# Mutational analysis of a minibinder against a Halovivax GCN5-like N-acetyltransferase

Target, the GCN5-like N-acetyltransferase from Halovivax: MPGSHRNVKERLHSPLRMRIRRLRPERAAVERYVEGLWIPYHRDLSETIESHALVEEDGLTEAVTDHTMDLLDSSSTYLWVAVEGADDAFANLTAADWTYCGFLLGVVEPSPSHFDNRDTFVVGDIYVRDAYRGSGLADRLVDRATSQAQEDGCAELALNVDLENERALAFYERRGFEPSNQRMKLSVQER

Starting binder: MKRRSYKIVIIILRFFRFYKNPEDKERMLREFLERFLKDDPEEEREVYEFVKRIAKSQNQSLI

Computed backbone of the complex, before any changes:
Amino acid sequence: MPGSHRNVKERLHSPLRMRIRRLRPERAAVERYVEGLWIPYHRDLSETIESHALVEEDGLTEAVTDHTMDLLDSSSTYLWVAVEGADDAFANLTAADWTYCGFLLGVVEPSPSHFDNRDTFVVGDIYVRDAYRGSGLADRLVDRATSQAQEDGCAELALNVDLENERALAFYERRGFEPSNQRMKLSVQER
Amino acid sequence: MKRRSYKIVIIILRFFRFYKNPEDKERMLREFLERFLKDDPEEEREVYEFVKRIAKSQNQSLI
């Protein structure tokens, strides 16, 4: 039974208690995003997709933070983080009592011809931590990106997904995404 | 190319998805090379050329 249906711990991971916030290029917040979400995402991705190995090097967090800061200076780049924490802590994303639950990083790509107004919102990365899988958070992140794309006059959302990433592919198919291109490869290093 | 360098290439390419113009891509690429490969100039050159080749190789074909 929640509350009376399920225990209190389970309710703390409900989508209704998570908030989606746009991250601004504030270094402390970006560093926390990189450590708490970007790195775990790429580590998990490398375990799912052979070609996405992660470099575990000193200076990685700093390099990724630097370039994420650079990306976020553009008004066409969007980074939304999903956070869960104390009621009065939403004003400061660097507060230690926040839990970062997931993120979506996307960018508006302008049409080569501005006449047709066919700008595209490209979803670059989307990630939901394992503890929040099945909570509806990925749907909320895509909904937020969809709303933004509509506000920005984009004709569509677009993304690339590796066929090895079966969970993401199934999610996008359920959301109504349809294939538009395929990258085909032929190995030439036959033994 | 060394296995470590291939991993660096992967990160570079994932950031390339978000830079709009070639000048920003070039700056980001060189900053990564400087940070991770400056002490191995042959490998630095090899990685630079590999990334540039991948960026150029997507010509369309009609069969």

No binding was measured, and every structure and outcome described here is a computed prediction.

1. R14S+Q58R is made in the starting design, the initial reference. In the binder's first helix, Arg14 hydrogen-bonds to target Tyr41, His42 and His52 and forms a salt bridge with Asp125; Gln58, in its third helix, grazes target Arg183. The change is probably neutral and is not kept. The binder shifts, Ser14 only brushes target Trp38 and His42, and Arg58 lies near the like-charged Arg183. New packing on target Leu54 and Leu60 may offset the lost polar contacts.

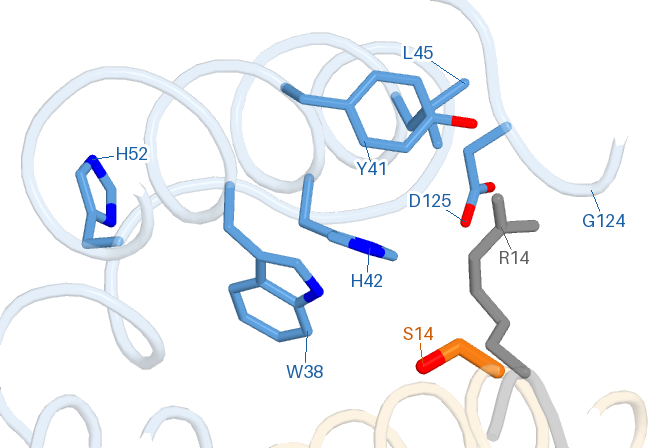
R14S near target Tyr41, His42, His52 and Asp125, with the old side chain in gray, the new one in orange and target residues in blue. Dashes in these pictures mark polar contacts in a single prediction; the text follows the consensus of the predictions, so the two can differ.

2. F15L+F18L replaces two aromatic residues of the first helix. Binder Phe15 rests on target Val64, His67 and Leu71, and Phe18 on Leu71 and the strand residues Leu105, Val107 and Gly124. With these mutations, the binder is expected to underperform the reference, which stands. No reliable pose emerges. Leucine may be too small to cover this largely nonpolar surface, although the two positions cannot be separated.

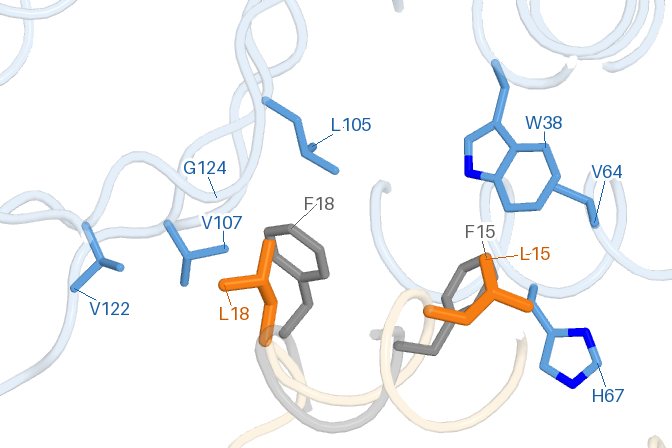
F15L+F18L with target Val64, His67, Leu105, Val107 and Gly124.

3. E31N+R35Q removes two charges from the second helix. Binder Glu31 packs against and hydrogen-bonds to target His67, while Arg35 contacts Ala63 and forms salt bridges with Glu62 and Asp66. If the pair is introduced, predicted binding stays about the same, and the reference is unchanged. Asn31 hardly reaches His67, and Gln35 keeps only the Ala63 contact. The salt bridges therefore appear dispensable here, perhaps because water competes for such charged groups.

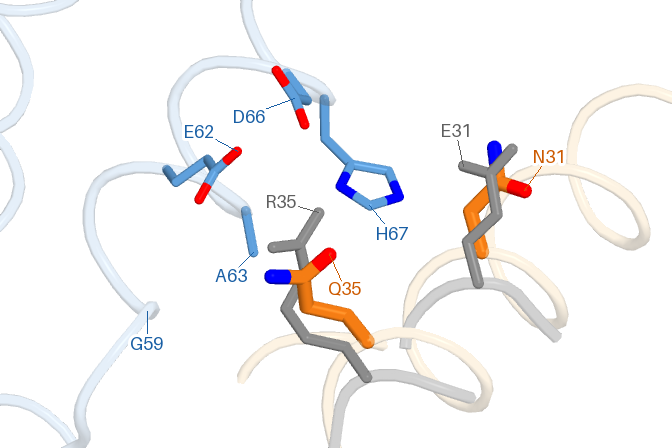
E31N+R35Q beside target Glu62, Ala63, Asp66 and His67.

4. Y6N+I11L alters the first helix, where binder Tyr6 skims target Ser51 and Ile11 lies against Val55. The pair is predicted to be affinity-neutral and is not adopted. Asn6 has no consistent partner, while Leu11 settles on target Trp38 and Leu60. Exchanging one nonpolar contact for another with a side chain of the same size plausibly costs little.

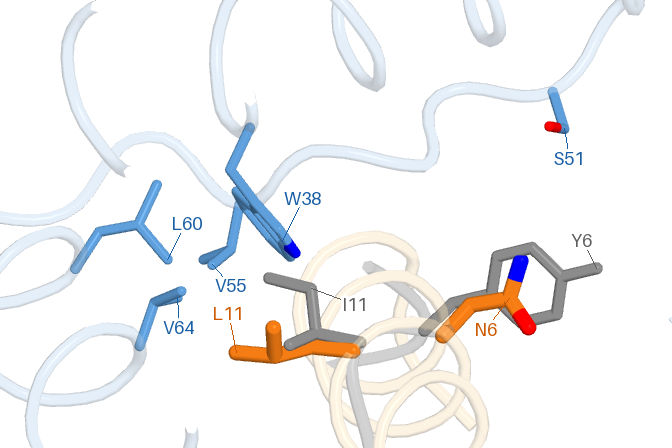
Y6N+I11L with target Trp38, Ser51, Val55 and Leu60.

5. K7R+R17F also falls in the first helix. Binder Lys7 lies against target Val55, and Arg17 hydrogen-bonds to the backbone of Gly124 and pairs with Asp125. The prediction is a regression from the reference, so both mutations are dropped. The variant cannot be placed with confidence. Phenylalanine can make neither of the arginine's polar interactions, a likely cost, but the bulkier Arg7 may contribute too.

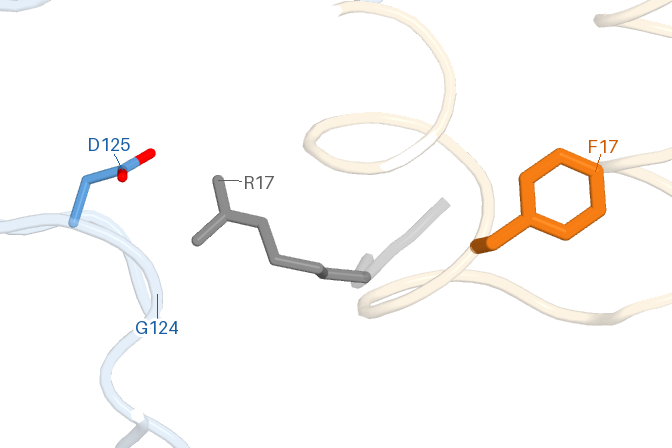
R17F near target Gly124 and Asp125, with the variant laid onto the earlier design's pose.

6. E31H changes only the binder glutamate that touches and hydrogen-bonds to target His67. The variant's predicted binding parallels that of the reference, which is retained. His31 preserves both interactions and adds packing on target Ala63 and Asp66, while binder Lys20 loses its hydrogen bond to target Ser76. The additional contacts bring no evident net benefit.

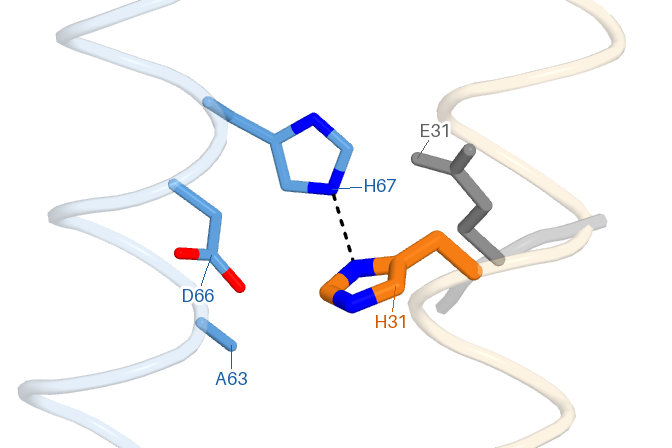
E31H beside target Ala63, Asp66 and His67.

7. F32Y+F36Y adds a hydroxyl to two rings of the second helix. Binder Phe32 sits on target Ala63 and His67, and Phe36 on Glu57, Gly59 and Ala63. This is probably a much worse binder, and it is discarded. No dependable pose is obtained. At least one ring may fit too closely against the target to admit a hydroxyl, which needs both room and a hydrogen-bonding partner.

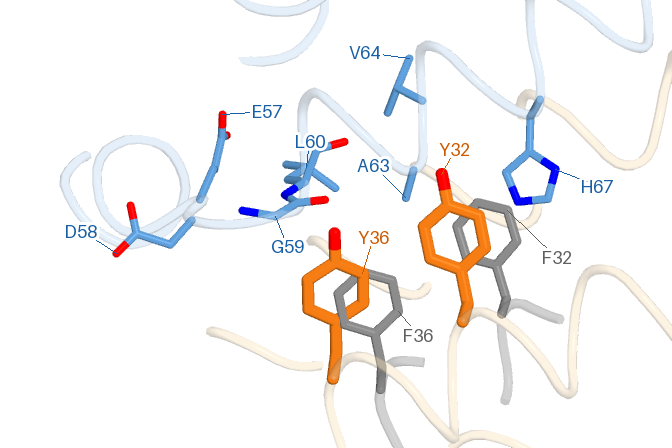
F32Y+F36Y with target Glu57, Gly59, Ala63 and His67.

8. K7S shortens the first-helix lysine that lies against target Val55. With this mutation, the binder is expected to outbind the reference, and the variant takes its place. Ser7 still touches Val55 and now hydrogen-bonds to the target backbone at Ala53 and Val55. A short polar side chain seems to suit this close approach to the main chain. The pose shifts, and binder Arg14 gives up its bonds to target Tyr41 and Asp125.

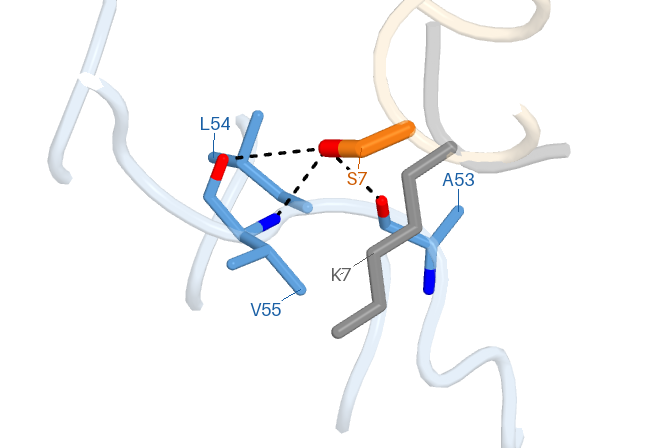
K7S next to target Ala53, Leu54 and Val55.

9. S7R+R14K is made in the K7S design. Binder Ser7 holds the backbone hydrogen bonds just described, and Arg14 now rests on target His42 and Leu45. If both mutations are introduced, binding is predicted to weaken, so neither is kept. In a shifted pose, Arg7 merely packs on target Ala53, and Lys14 retains only His42. Since serine alone improved the prediction, its loss is the likelier cause, though Lys14 may share responsibility.

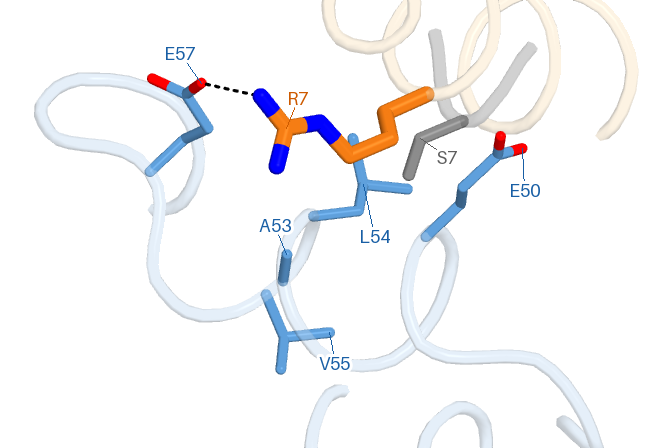
S7R with target Ala53, Leu54, Val55 and Glu57.

10. S7G+F18I removes the binder hydroxyl bonded to target Ala53 and Val55, along with the ring covering Leu71, Leu105, Val107 and Gly124. The pair is predicted to be strongly affinity-reducing and is rejected. The binder's placement becomes uncertain. Glycine lacks the hydroxyl and tends to destabilize helices, while branched isoleucine is a poor match for a flat ring, so either could be responsible.

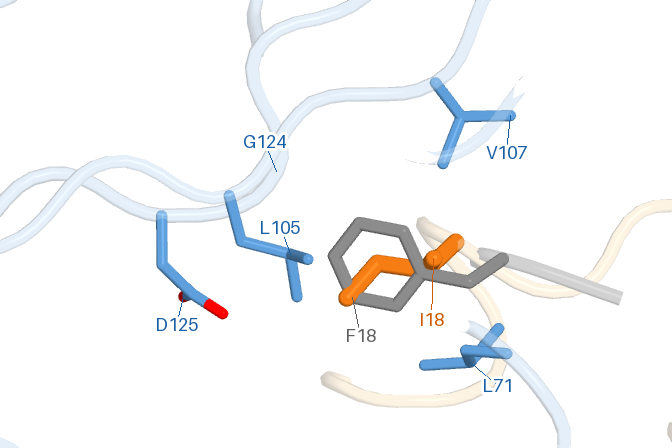
F18I with target Leu71, Leu105, Val107 and Gly124.

11. R4Q neutralizes a residue near the binder's N-terminus that packs against target Glu57 and forms a salt bridge with it. No change from the reference is predicted, and Arg4 stays. Gln4 makes only glancing contact with target His52, Val55 and Glu56, and the binder shifts so that Ser7 leaves Val55. This salt bridge, too, appears to contribute little.

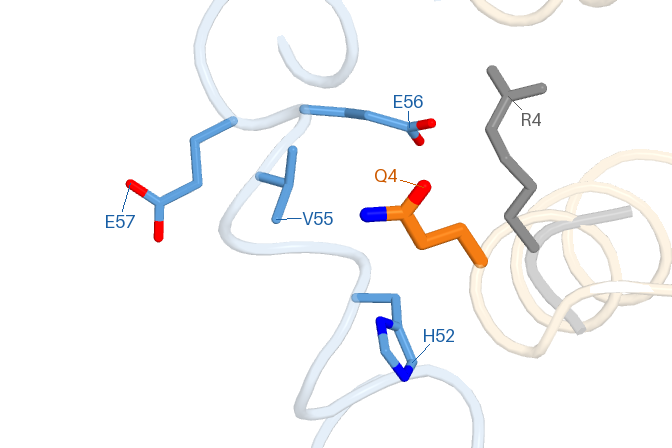
R4Q near target His52, Val55, Glu56 and Glu57.

12. I10V+F18K changes binder Ile10, which has no persistent target contact in the reference, and Phe18, which covers target Leu71, Leu105, Val107 and Gly124. The variant's predicted binding falls far below that of the reference, and it is set aside. No credible pose is found. A charged lysine on this nonpolar patch is the more plausible cause, consistent with the other variants lacking Phe18, although none changes that position alone.

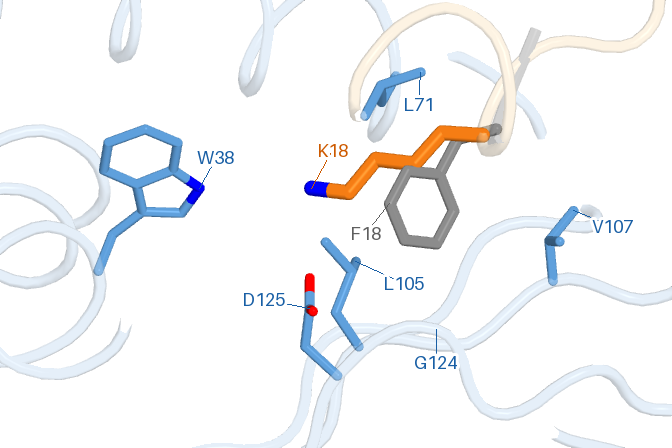
F18K near target Leu71, Leu105, Val107 and Gly124, with the variant laid onto the earlier design's pose.

13. R14Q+R35Y replaces two binder arginines. Arg14 rests on target His42 and Leu45, while Arg35 touches Ala63 and pairs with Glu62 and Asp66. The result is probably a worse binder and is not carried forward. Gln14 keeps only His42; Tyr35 packs on Glu62 and Ala63 and hydrogen-bonds to Asp66. Both positions tolerated substitution earlier, so lost charge alone is an unconvincing explanation. The accompanying shift, which separates binder Arg4 and Ser7 from target Glu57 and Val55, may matter more.

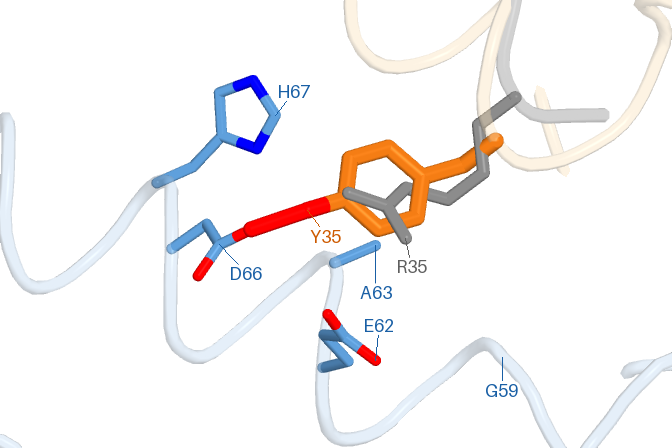
R35Y beside target Glu62, Ala63 and Asp66.

14. K20I+S57H involves two lightly engaged binder residues. Lys20, in the loop after the first helix, brushes target Ser76 and Val107, and Ser57, in the third helix, brushes Arg183. With this pair, the binder is expected to track the reference closely, and the reference stands. Ile20 packs on target Val107, Glu109 and Pro110, whereas His57 finds no regular partner. Extra nonpolar contact at this apparently peripheral site seems to add little.

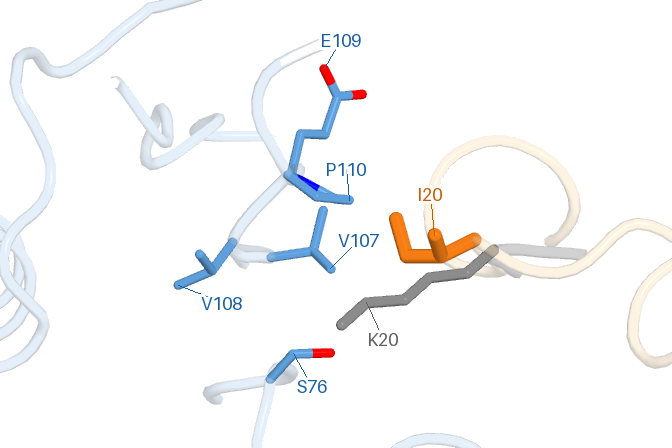
K20I with target Ser76, Val107, Glu109 and Pro110.

15. Y6F+I8L changes two first-helix residues, neither of which consistently touches the target in the reference. If both are introduced, predicted binding improves, and this variant becomes the reference, retaining K7S. Leu8 packs on target Leu54, and Phe6 grazes Ile49. As the pose adjusts, binder Arg4 also reaches Leu54 and Arg14 regains its salt bridge with target Asp125, though Ser7 leaves Val55. Better coverage of Leu54 is a reasonable explanation, but neither mutation can be credited alone.

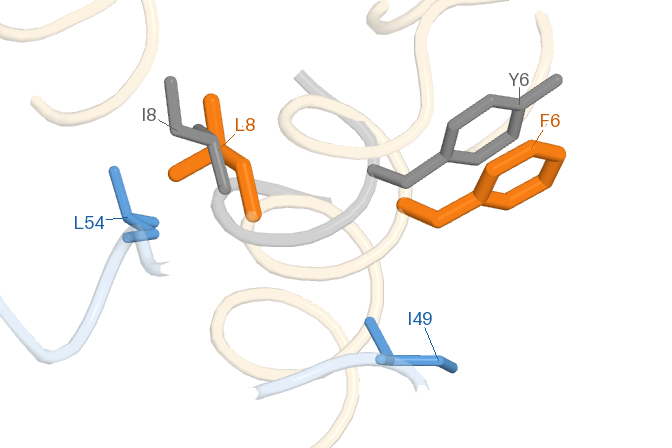
Y6F+I8L with target Ile49 and Leu54.

16. R17I+F32M alters both interface helices. Binder Arg17 packs on target Gly124, hydrogen-bonds to its backbone and pairs with Asp125, while Phe32 lies on Ala63 and His67. The pair is predicted to be strongly affinity-reducing and is not retained. No trustworthy pose results. Isoleucine cannot satisfy the polar groups on the strand, and flexible methionine may replace a rigid ring poorly; their separate effects are unknown.

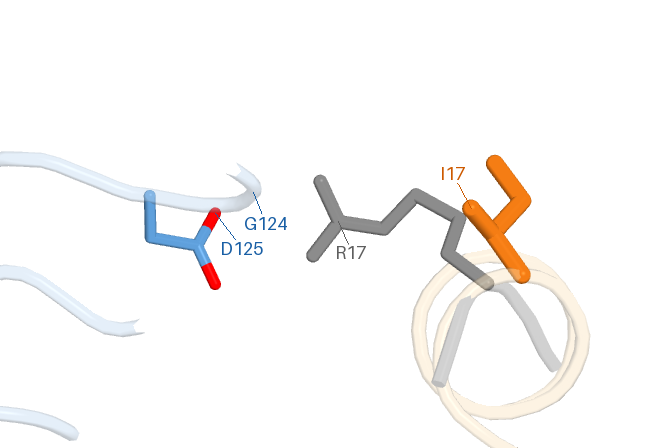
R17I near target Gly124 and Asp125, with the variant laid onto the earlier design's pose.

17. E31D+Q60E shortens binder Glu31, which touches and hydrogen-bonds to target His67, and adds a charge at binder Gln60, a loop residue without lasting target contact. The prediction is a large improvement, and the variant becomes the reference. Asp31 makes the same kinds of contact with His67, Glu60 remains unengaged, and binder Arg35 loses its salt bridge with target Glu62. These contacts do not explain the gain, nor show which mutation produces it.

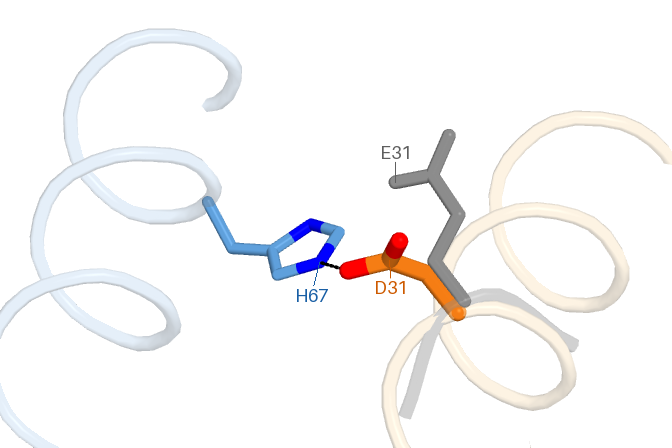
E31D beside target His67.

18. F6W+I11W enlarges two first-helix residues. Binder Phe6 grazes target Ile49, and Ile11 now nestles against Trp38, His42 and Leu60. The variant's predicted binding falls far short of the reference, which is kept. Trp6 has no stable contact, while Trp11 retains the isoleucine's partners and adds target Leu54; binder Ile10 loses Ile49. Since leucine was tolerated at position 11, the larger ring may crowd the site, although Trp6 could also be at fault.

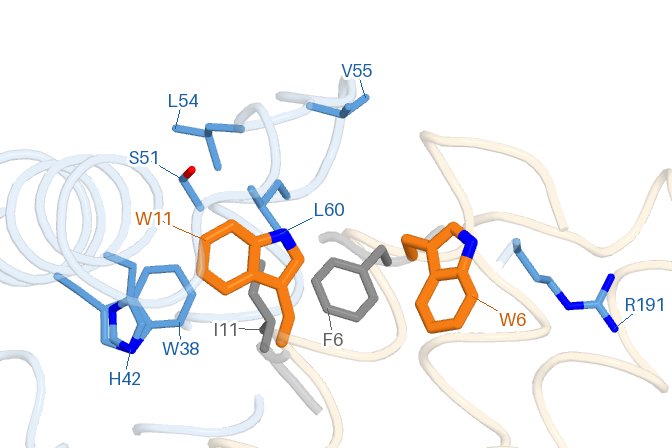
F6W+I11W with target Trp38, His42, Leu54 and Leu60.

The best design overall is variant 17, which carries Y6F+K7S+I8L+E31D+Q60E. It is predicted to bind far better than the starting design, and its interface is modelled with confidence.

Final binder: MKRRSFSLVIIILRFFRFYKNPEDKERMLRDFLERFLKDDPEEEREVYEFVKRIAKSQNESLI

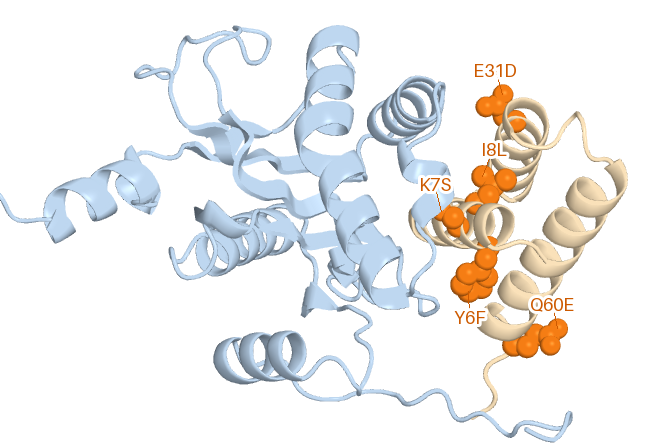
The final complex, with the target in pale blue, the binder in pale orange and side chains that differ from the start as orange spheres.

The predictions favor a binder built around a phenylalanine core. Binder Phe15 and Phe18 cover target Val64, His67, Leu71 and the strand surface at Leu105, Val107 and Gly124, while Phe32 and Phe36 flank target Ala63. Beside this core, binder Arg17 supplies a positive charge for target Asp125 and a hydrogen bond to the Gly124 backbone. Every variant altering one of these five residues fares worse, although each carries a second mutation.

Around the core, the predictions favor medium-sized aliphatic residues: binder Leu8 on target Leu54, and isoleucine or leucine at position 11 against Trp38 and Leu60. Serine is preferred at binder position 7, the only gain traced to a single mutation, although its hydrogen bonds do not persist in the final model. Position 31 accepts several polar residues facing target His67, with aspartate, accompanied by Glu60, in the best design. Phe6 likewise enters only as part of a pair. The salt bridges from binder positions 4, 14 and 35 appear less essential, though not every replacement is tolerated.

The predictions argue against shrinking, charging or hydroxylating the core rings, against nonpolar residues at position 17, against arginine or glycine at position 7, and against tryptophans at positions 6 and 11 together. Added contacts alone do not reliably improve predicted binding to this target.